# Mutating a minibinder against a Thalassospira DUF3253 protein

The target is a DUF3253 domain-containing protein from Thalassospira.

Target sequence: MPAAPKAGSASGSAKPGVMMFDQKDEDQPTYAILRQRMIDMATQRGVEKTICPSEVAKSFGSYWRGLMPRVHQVADQLCAEGKLTFEKSGVSYGRHRPSGHYRLRVVPEDED

Starting binder sequence: SEEEERLNRIEDFYEYTASDADQDGDREKAIKYLKKLIDLLKKNRKVFGDEYLLKYWQNWLRELEAQ

Co-folded model of the target and the binder:
Amino acid sequence: MPAAPKAGSASGSAKPGVMMFDQKDEDQPTYAILRQRMIDMATQRGVEKTICPSEVAKSFGSYWRGLMPRVHQVADQLCAEGKLTFEKSGVSYGRHRPSGHYRLRVVPEDED
Amino acid sequence: SEEEERLNRIEDFYEYTASDADQDGDREKAIKYLKKLIDLLKKNRKVFGDEYLLKYWQNWLRELEAQ
Repeated sequence: MPAAPKAGSASGSAKPGVMMFDQKDEDQPTYAILRQRMIDMATQRGVEKTICPSEVAKSFGSYWRGLMPRVHQVADQLCAEGKLTFEKSGVSYGRHRPSGHYRLRVVPEDED
Repeated sequence: SEEEERLNRIEDFYEYTASDADQDGDREKAIKYLKKLIDLLKKNRKVFGDEYLLKYWQNWLRELEAQ
């Protein structure tokens, strides 16, 4: 599925006229937007697969490298909340982020 | 630029190929493509100048090779 993010992060692209393009650090997603995007992407991937954390950052465009520390923080929080789990090399690490490269899996919600 | 876009597509391909292979248990393929990723980054520092990410990929490679 999709989601080449049009991310419509709004206004982000270069525009005619004087652009403070390099000064658009404030165009980076808020914590809330980043958090929801991670949930949405993991959910869309489905419980049978995983996402890389870099996929979430890249969905916001070319600033993705600078987003990675925040992506890791969001992943830590979502996993601590039980909404996602960390995986590494196909093995689940639950809410505890393993060292090195990891992937994320959505935790299916069972409703009462 | 056109060249930066091309290099970024190659970076995506190597990164995702390595990550998918690792997830699937194909450690040899993961190592192969992770080495390609790291080489790409080292040879194109003007485009890929982030030392933090380079160290991240290098650490991952060391872990895979130690398995």

Every structure and outcome here is a computed prediction, not a measurement.

## 1. Asp22→Glu

Asp22, in the binder's first helix, rests against target Ser89 and hydrogen-bonds to it. With glutamate here, the variant is predicted to bind worse, and the starting design remains the baseline. The variant cannot be placed reliably on the target. Since the charge is the same, the extra methylene probably carries the carboxylate too far for this close contact.

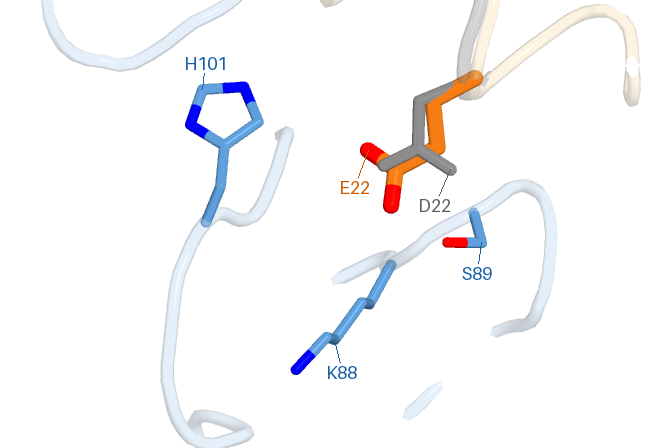
Binder Asp22→Glu, overlaid on the baseline pose near target Lys88, Ser89 and His101, with the old side chain gray, the new one orange and target residues blue. In every panel, a dashed line is a polar contact in that particular model; the text goes by what most predictions agree on, which may be fewer bonds.

## 2. Gln23→Glu

Binder Gln23, also in helix 1, hydrogen-bonds to target Glu87 and the Gly90 backbone and lies against Arg103. Predicted binding is unchanged by glutamate, so the baseline keeps glutamine. Glu23 still touches target Arg103, now with a salt bridge, and hydrogen-bonds to Thr50. The new interactions seem to offset the lost ones.

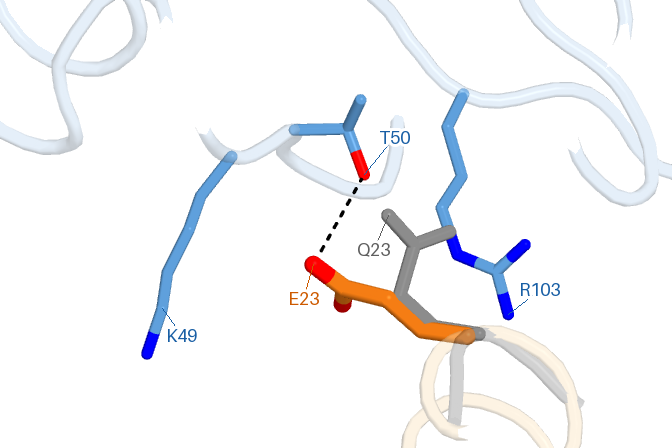
Binder Gln23→Glu near target Lys49, Thr50 and Arg103, with the old binder overlaid on the new pose.

## 3. Val47→Phe

Val47 sits in a binder loop and has no lasting contact with the target. The phenylalanine variant is predicted to bind better and becomes the baseline. Phe47 also stays off the target, but binder Tyr16 gains contact with target Cys52 and a hydrogen bond to Ser54. The benefit looks indirect, perhaps arising from how the larger side chain settles the binder's helices.

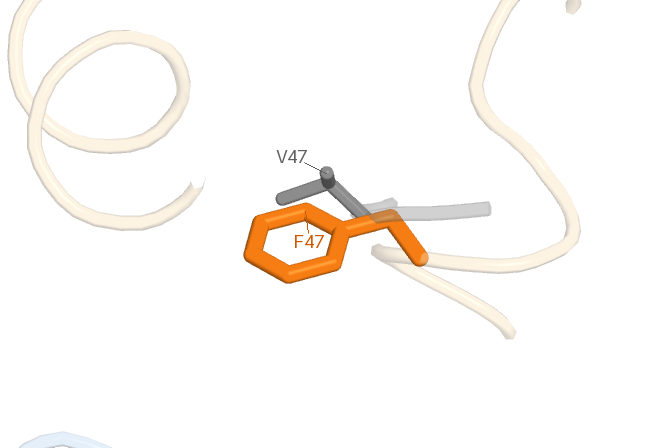
Binder Val47→Phe, with no target residue near enough to show.

## 4. Asp22→Leu

Leucine replaces binder Asp22, the hydrogen-bonding partner of target Ser89. Predicted binding is sharply reduced, and the mutation is dropped. No dependable binding mode emerges. Leucine branches like aspartate, but its side chain cannot hydrogen-bond. Together with the glutamate result, this suggests that the site needs both polarity and a short reach.

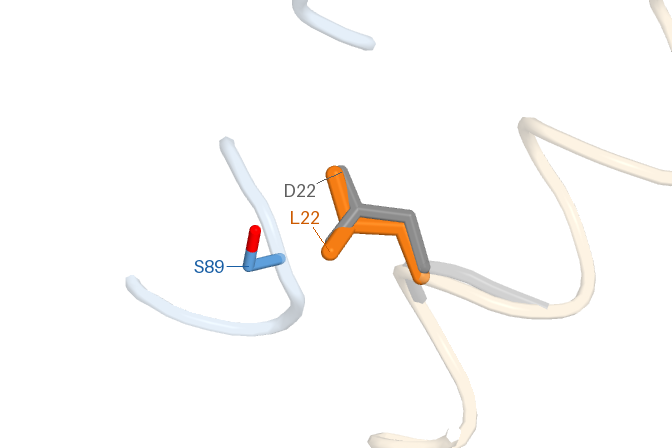
Binder Asp22→Leu beside target Ser89, with the variant overlaid on the baseline pose.

## 5. Asp50→Asn

Asp50, in the loop before the binder's third helix, only grazes target Arg65. Its mutation to asparagine is predicted to be advantageous and is carried forward. Asn50 makes fuller contact with that arginine. Removing a negative charge near a positive one might seem costly, but in this baseline a neutral amide may fit against the side chain more easily.

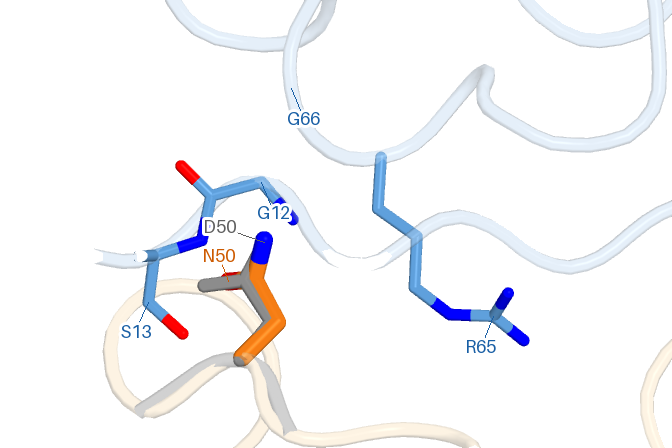
Binder Asp50→Asn near target Arg65 and Gly66, with the old binder overlaid on the new pose.

## 6. Asp12→Gly

In helix 1, binder Asp12 lies against target Lys58 and forms a salt bridge with it. The glycine variant is predicted to bind far more weakly, so aspartate stays. The variant's position on the target is uncertain. Glycine removes the carboxylate and also tends to destabilize helices, and either effect could account for the loss.

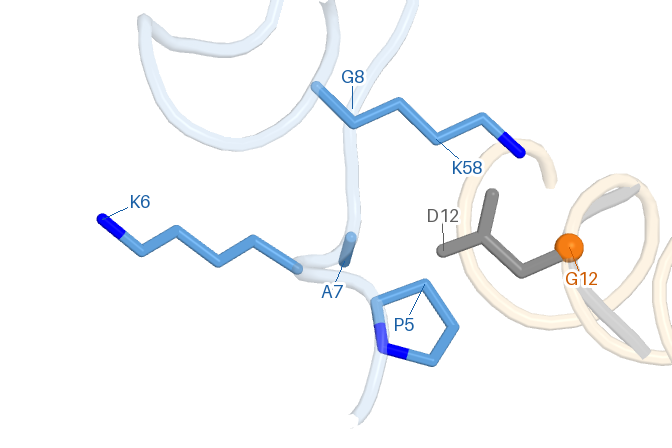
Binder Asp12→Gly overlaid on the baseline pose, near target Lys58 and the stretch from Pro5 to Gly8.

## 7. Asn50→Gln

This mutation lengthens binder Asn50, which rests on target Arg65, while keeping its amide. The variant is predicted to bind worse and is set aside.

Gln50 still touches Arg65, and binder Tyr52 gains a hydrogen bond to that residue's backbone. However, binder Tyr52 and Leu53 lose their packing against target His72 and Met68, respectively, and binder Glu63 loses a hydrogen bond to target Ser99. The longer side chain may nudge helix 3 out of its best fit.

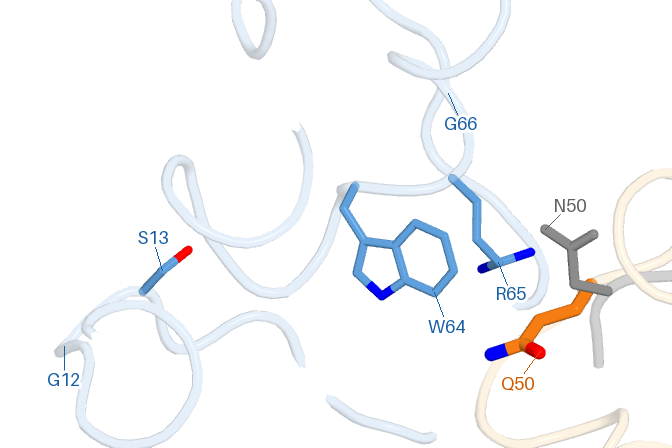
Binder Asn50→Gln near target Trp64, Arg65 and Gly66.

## 8. Glu15→Asp

From helix 1, binder Glu15 hydrogen-bonds to target Ser54 and forms a salt bridge with Lys58. Shortening it to aspartate is predicted to be severely damaging, and the baseline stands. The modelled complex is too uncertain to assign new contacts. Charge alone is evidently insufficient, and glutamate's length is probably needed to reach both partners.

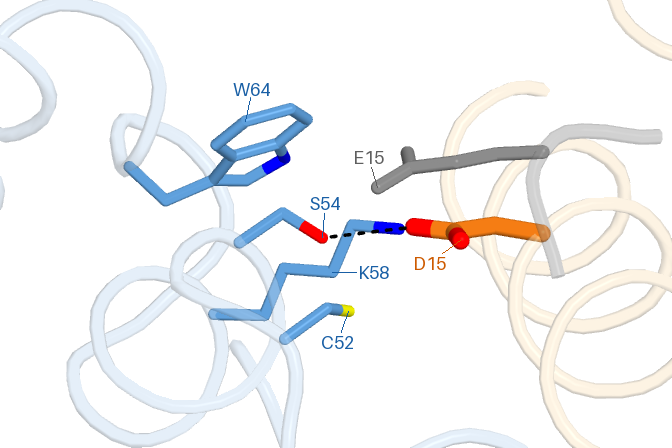
Binder Glu15→Asp among target Cys52, Ser54, Lys58 and Trp64.

## 9. Phe48→Tyr

The binder's loop residue Phe48 leans on target Arg65, and tyrosine adds a hydroxyl to its ring. This variant is predicted to bind much worse, so Phe48 is retained. No well-defined pose is found. One possibility is that the ring tip occupies a snug space where a hydroxyl lacks either room or a hydrogen-bonding partner.

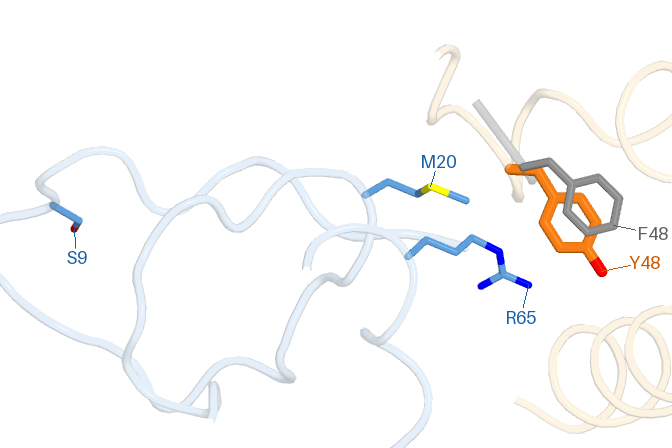
Binder Phe48→Tyr near target Ser9, Met20 and Arg65.

## 10. Asn8→Gly, Asp12→Glu and Asn50→Ser

Binder Asn8, in helix 1, lightly brushes target Ser62 and Arg65. Binder Asp12 pairs with target Lys58, and binder Asn50 contacts target Arg65. With all three mutated, predicted binding is greatly reduced, and none is kept. There is no trustworthy pose, and the loss cannot be assigned to one mutation. A more flexible helix, a longer acid and a smaller loop residue could each contribute.

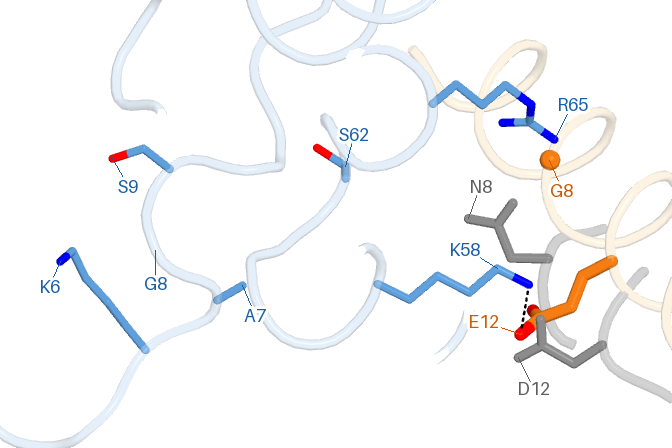
Binder Asp12→Glu and Asn8→Gly, with target residues including Lys58, Ser62 and Arg65.

## 11. Tyr16→Phe

Binder Tyr16, in helix 1, lies across target Cys52, Glu55 and Lys58, and in the current baseline hydrogen-bonds to Lys58. Without its hydroxyl, the binder is predicted to bind more tightly, and Phe16 joins the baseline. The ring keeps the same packing partners, although binder Tyr52 loses its packing against target His72. The hydroxyl's hydrogen bond may not have repaid the cost of shedding water.

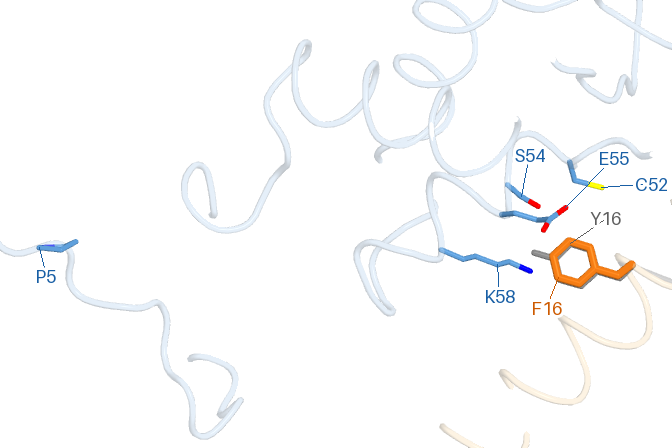
Binder Tyr16→Phe beside target Cys52, Ser54, Glu55 and Lys58.

## 12. Ile10→Leu

Binder Ile10 lies in helix 1 without a persistent target contact. Leucine is predicted to be tolerated, with no clear gain, so the baseline keeps isoleucine. Leu10 does not engage the target either. Elsewhere, binder Asn8 gains a hydrogen bond to target Arg65, and binder Trp57 meets target His101. Added contacts alone do not guarantee better predicted binding.

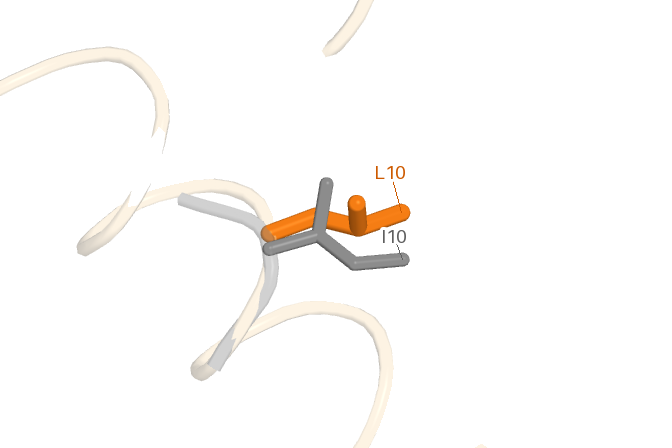
Binder Ile10→Leu, with no target residue close enough to draw.

## 13. Leu53→Ile

In helix 3, binder Leu53 nestles against target Trp64, Arg65 and Met68. The isoleucine variant is predicted to bind more weakly and is not adopted. Ile53 retains only the Arg65 contact. The two side chains are the same size, but branching nearer the backbone apparently leaves isoleucine unable to cover the target's tryptophan and methionine.

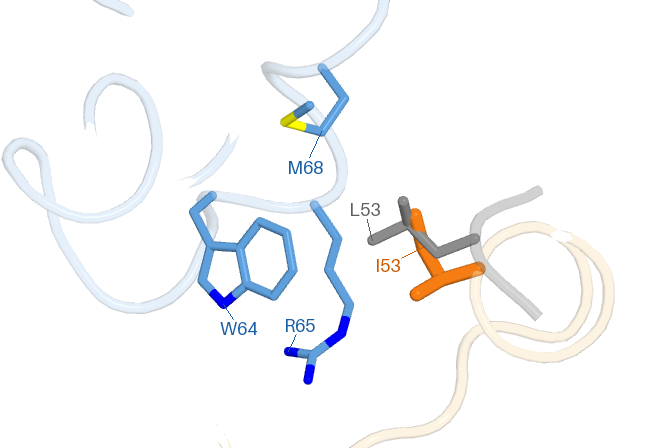
Binder Leu53→Ile facing target Trp64, Arg65 and Met68.

## 14. Phe16→Ile

Isoleucine replaces the ring of binder Phe16, which covers target Cys52, Glu55 and Lys58. The mutation is predicted to be highly damaging, and phenylalanine stays. Ile16 holds no consistent target contact and the binder shifts, with its Asn8 gaining a hydrogen bond to target Arg65. Both tyrosine and phenylalanine cover this patch, so it likely needs the reach and flat face of an aromatic ring.

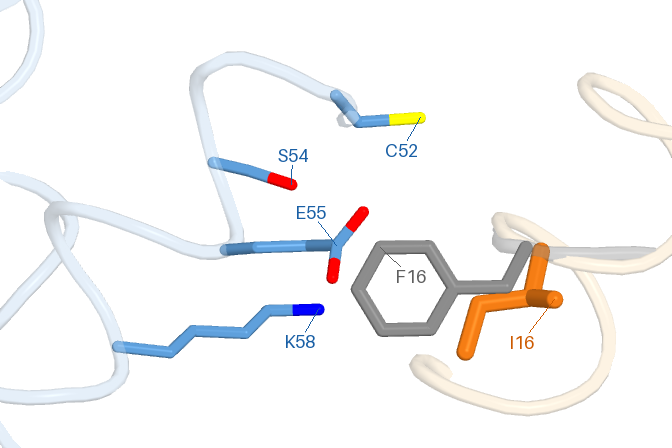
Binder Phe16→Ile near target Cys52, Ser54, Glu55 and Lys58.

## 15. Tyr52→Phe

Binder Tyr52, in helix 3, hydrogen-bonds to target His72. Predicted binding is reduced with phenylalanine, leaving the baseline as it is. Phe52 has no stable contact with the target, which suggests that the hydroxyl holds this ring at the interface. The same substitution is favored at binder position 16, where the ring stays packed without it.

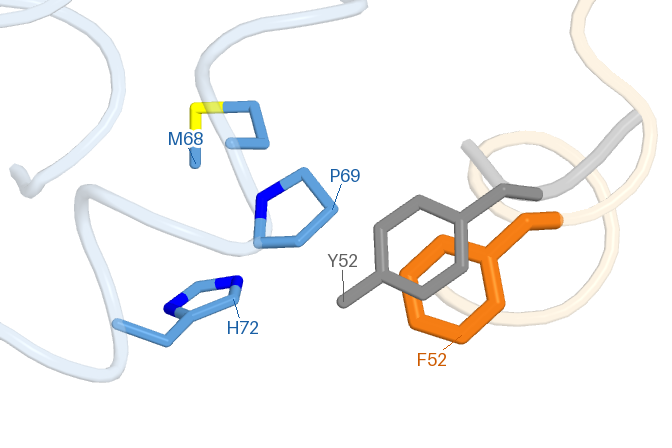
Binder Tyr52→Phe near target Met68, Pro69 and His72.

## 16. Ile10→Leu, Leu41→Tyr and Asn59→Lys

Ile10, Leu41 and Asn59 lie in binder helices 1, 2 and 3, respectively, and none is in regular contact with the target. Predicted binding is improved by the combination, which becomes the baseline.

Lys59 hydrogen-bonds to target Ser99 and rests against Gly100, Tyr41 skims target Arg65, and Leu10 remains off the interface. Binder Asn8 gains a hydrogen bond to Arg65, while binder Glu11 moves its salt bridge from target Lys58 to Arg65 and touches Trp64. Binder Asp12 and Asn50 lose their packing against Lys58 and Arg65, respectively.

Lysine's longer reach and the rearrangement around Arg65 are both plausible causes. Ile10→Leu made no clear difference alone, and the other two are not tested separately, so the credit belongs to the set.

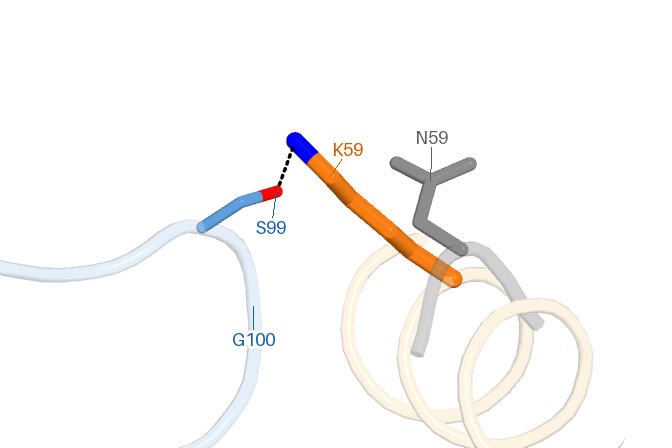
Binder Asn59→Lys beside target Ser99 and Gly100.

## 17. Asn50→Asp

Binder Asn50 now makes only glancing contact with target Arg65, and this mutation restores the starting aspartate. The variant is predicted to bind about as well, so the baseline keeps asparagine. Asp50 is similarly marginal at the interface. Asparagine's earlier advantage may have depended on close contact with Arg65, which it no longer has.

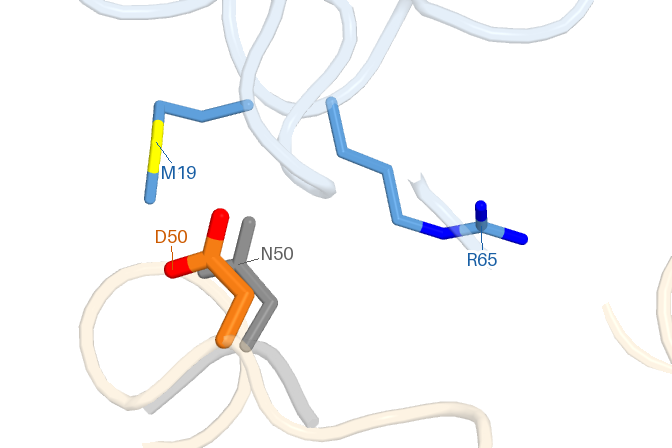
Binder Asn50→Asp near target Met19 and Arg65.

## The final design

The best design is variant 16, which carries Ile10→Leu, Tyr16→Phe, Leu41→Tyr, Val47→Phe, Asp50→Asn and Asn59→Lys. It is predicted to bind far better than the starting design, and its interface is modelled with confidence.

Final binder sequence: SEEEERLNRLEDFYEFTASDADQDGDREKAIKYLKKLIDLYKKNRKFFGNEYLLKYWQKWLRELEAQ

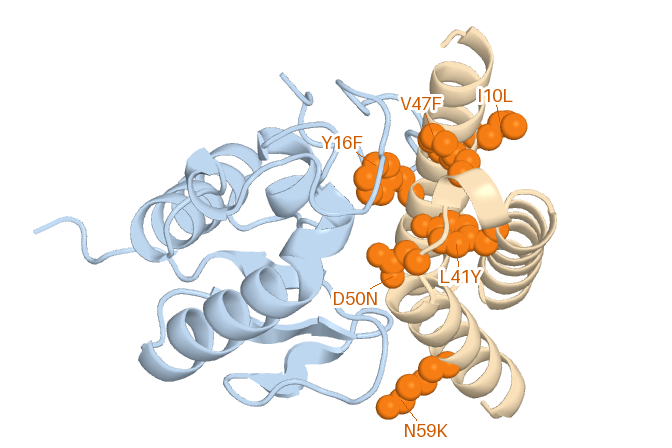
The whole final complex, with the target pale blue, the binder pale orange and side chains that differ from the start as orange spheres.

## What this target wants from a binder

Along binder helix 1, the predictions favor acids of the proper length beside an aromatic ring. Asp12 and Glu15 pair with target Lys58, Glu15 also reaches target Ser54, and Phe16 covers target Cys52, Glu55 and Lys58. A short, polar Asp22 suits target Ser89. Binder Ser19, Asp20 and Gln23 gather around target Arg103. Of these, only position 23 is varied, and it also accepts glutamate.

In the loop and helix 3, the predictions favor Phe48 against target Arg65, Leu53 against target Trp64, Arg65 and Met68, and a hydroxyl-bearing Tyr52 beside target His72. Binder Tyr56 and Trp60 lie against target His101, binder Lys59 and Glu63 engage target Ser99, and Glu63 also pairs with target Lys88. These last contacts, like those of binder Asn8 and Glu11 with target Arg65, are not tested individually. Positions off the interface deserve attention too, as Phe47 shows.

The predictions argue against glycine at binder position 12, a shorter acid at 15, isoleucine at 16 or 53, a longer or nonpolar residue at 22, and glutamine at 50. They also disfavor adding a hydroxyl at 48 or removing one at 52. Many of these mutations look conservative, but at this modelled interface, preserving charge or hydrophobicity is not enough unless length and shape also fit.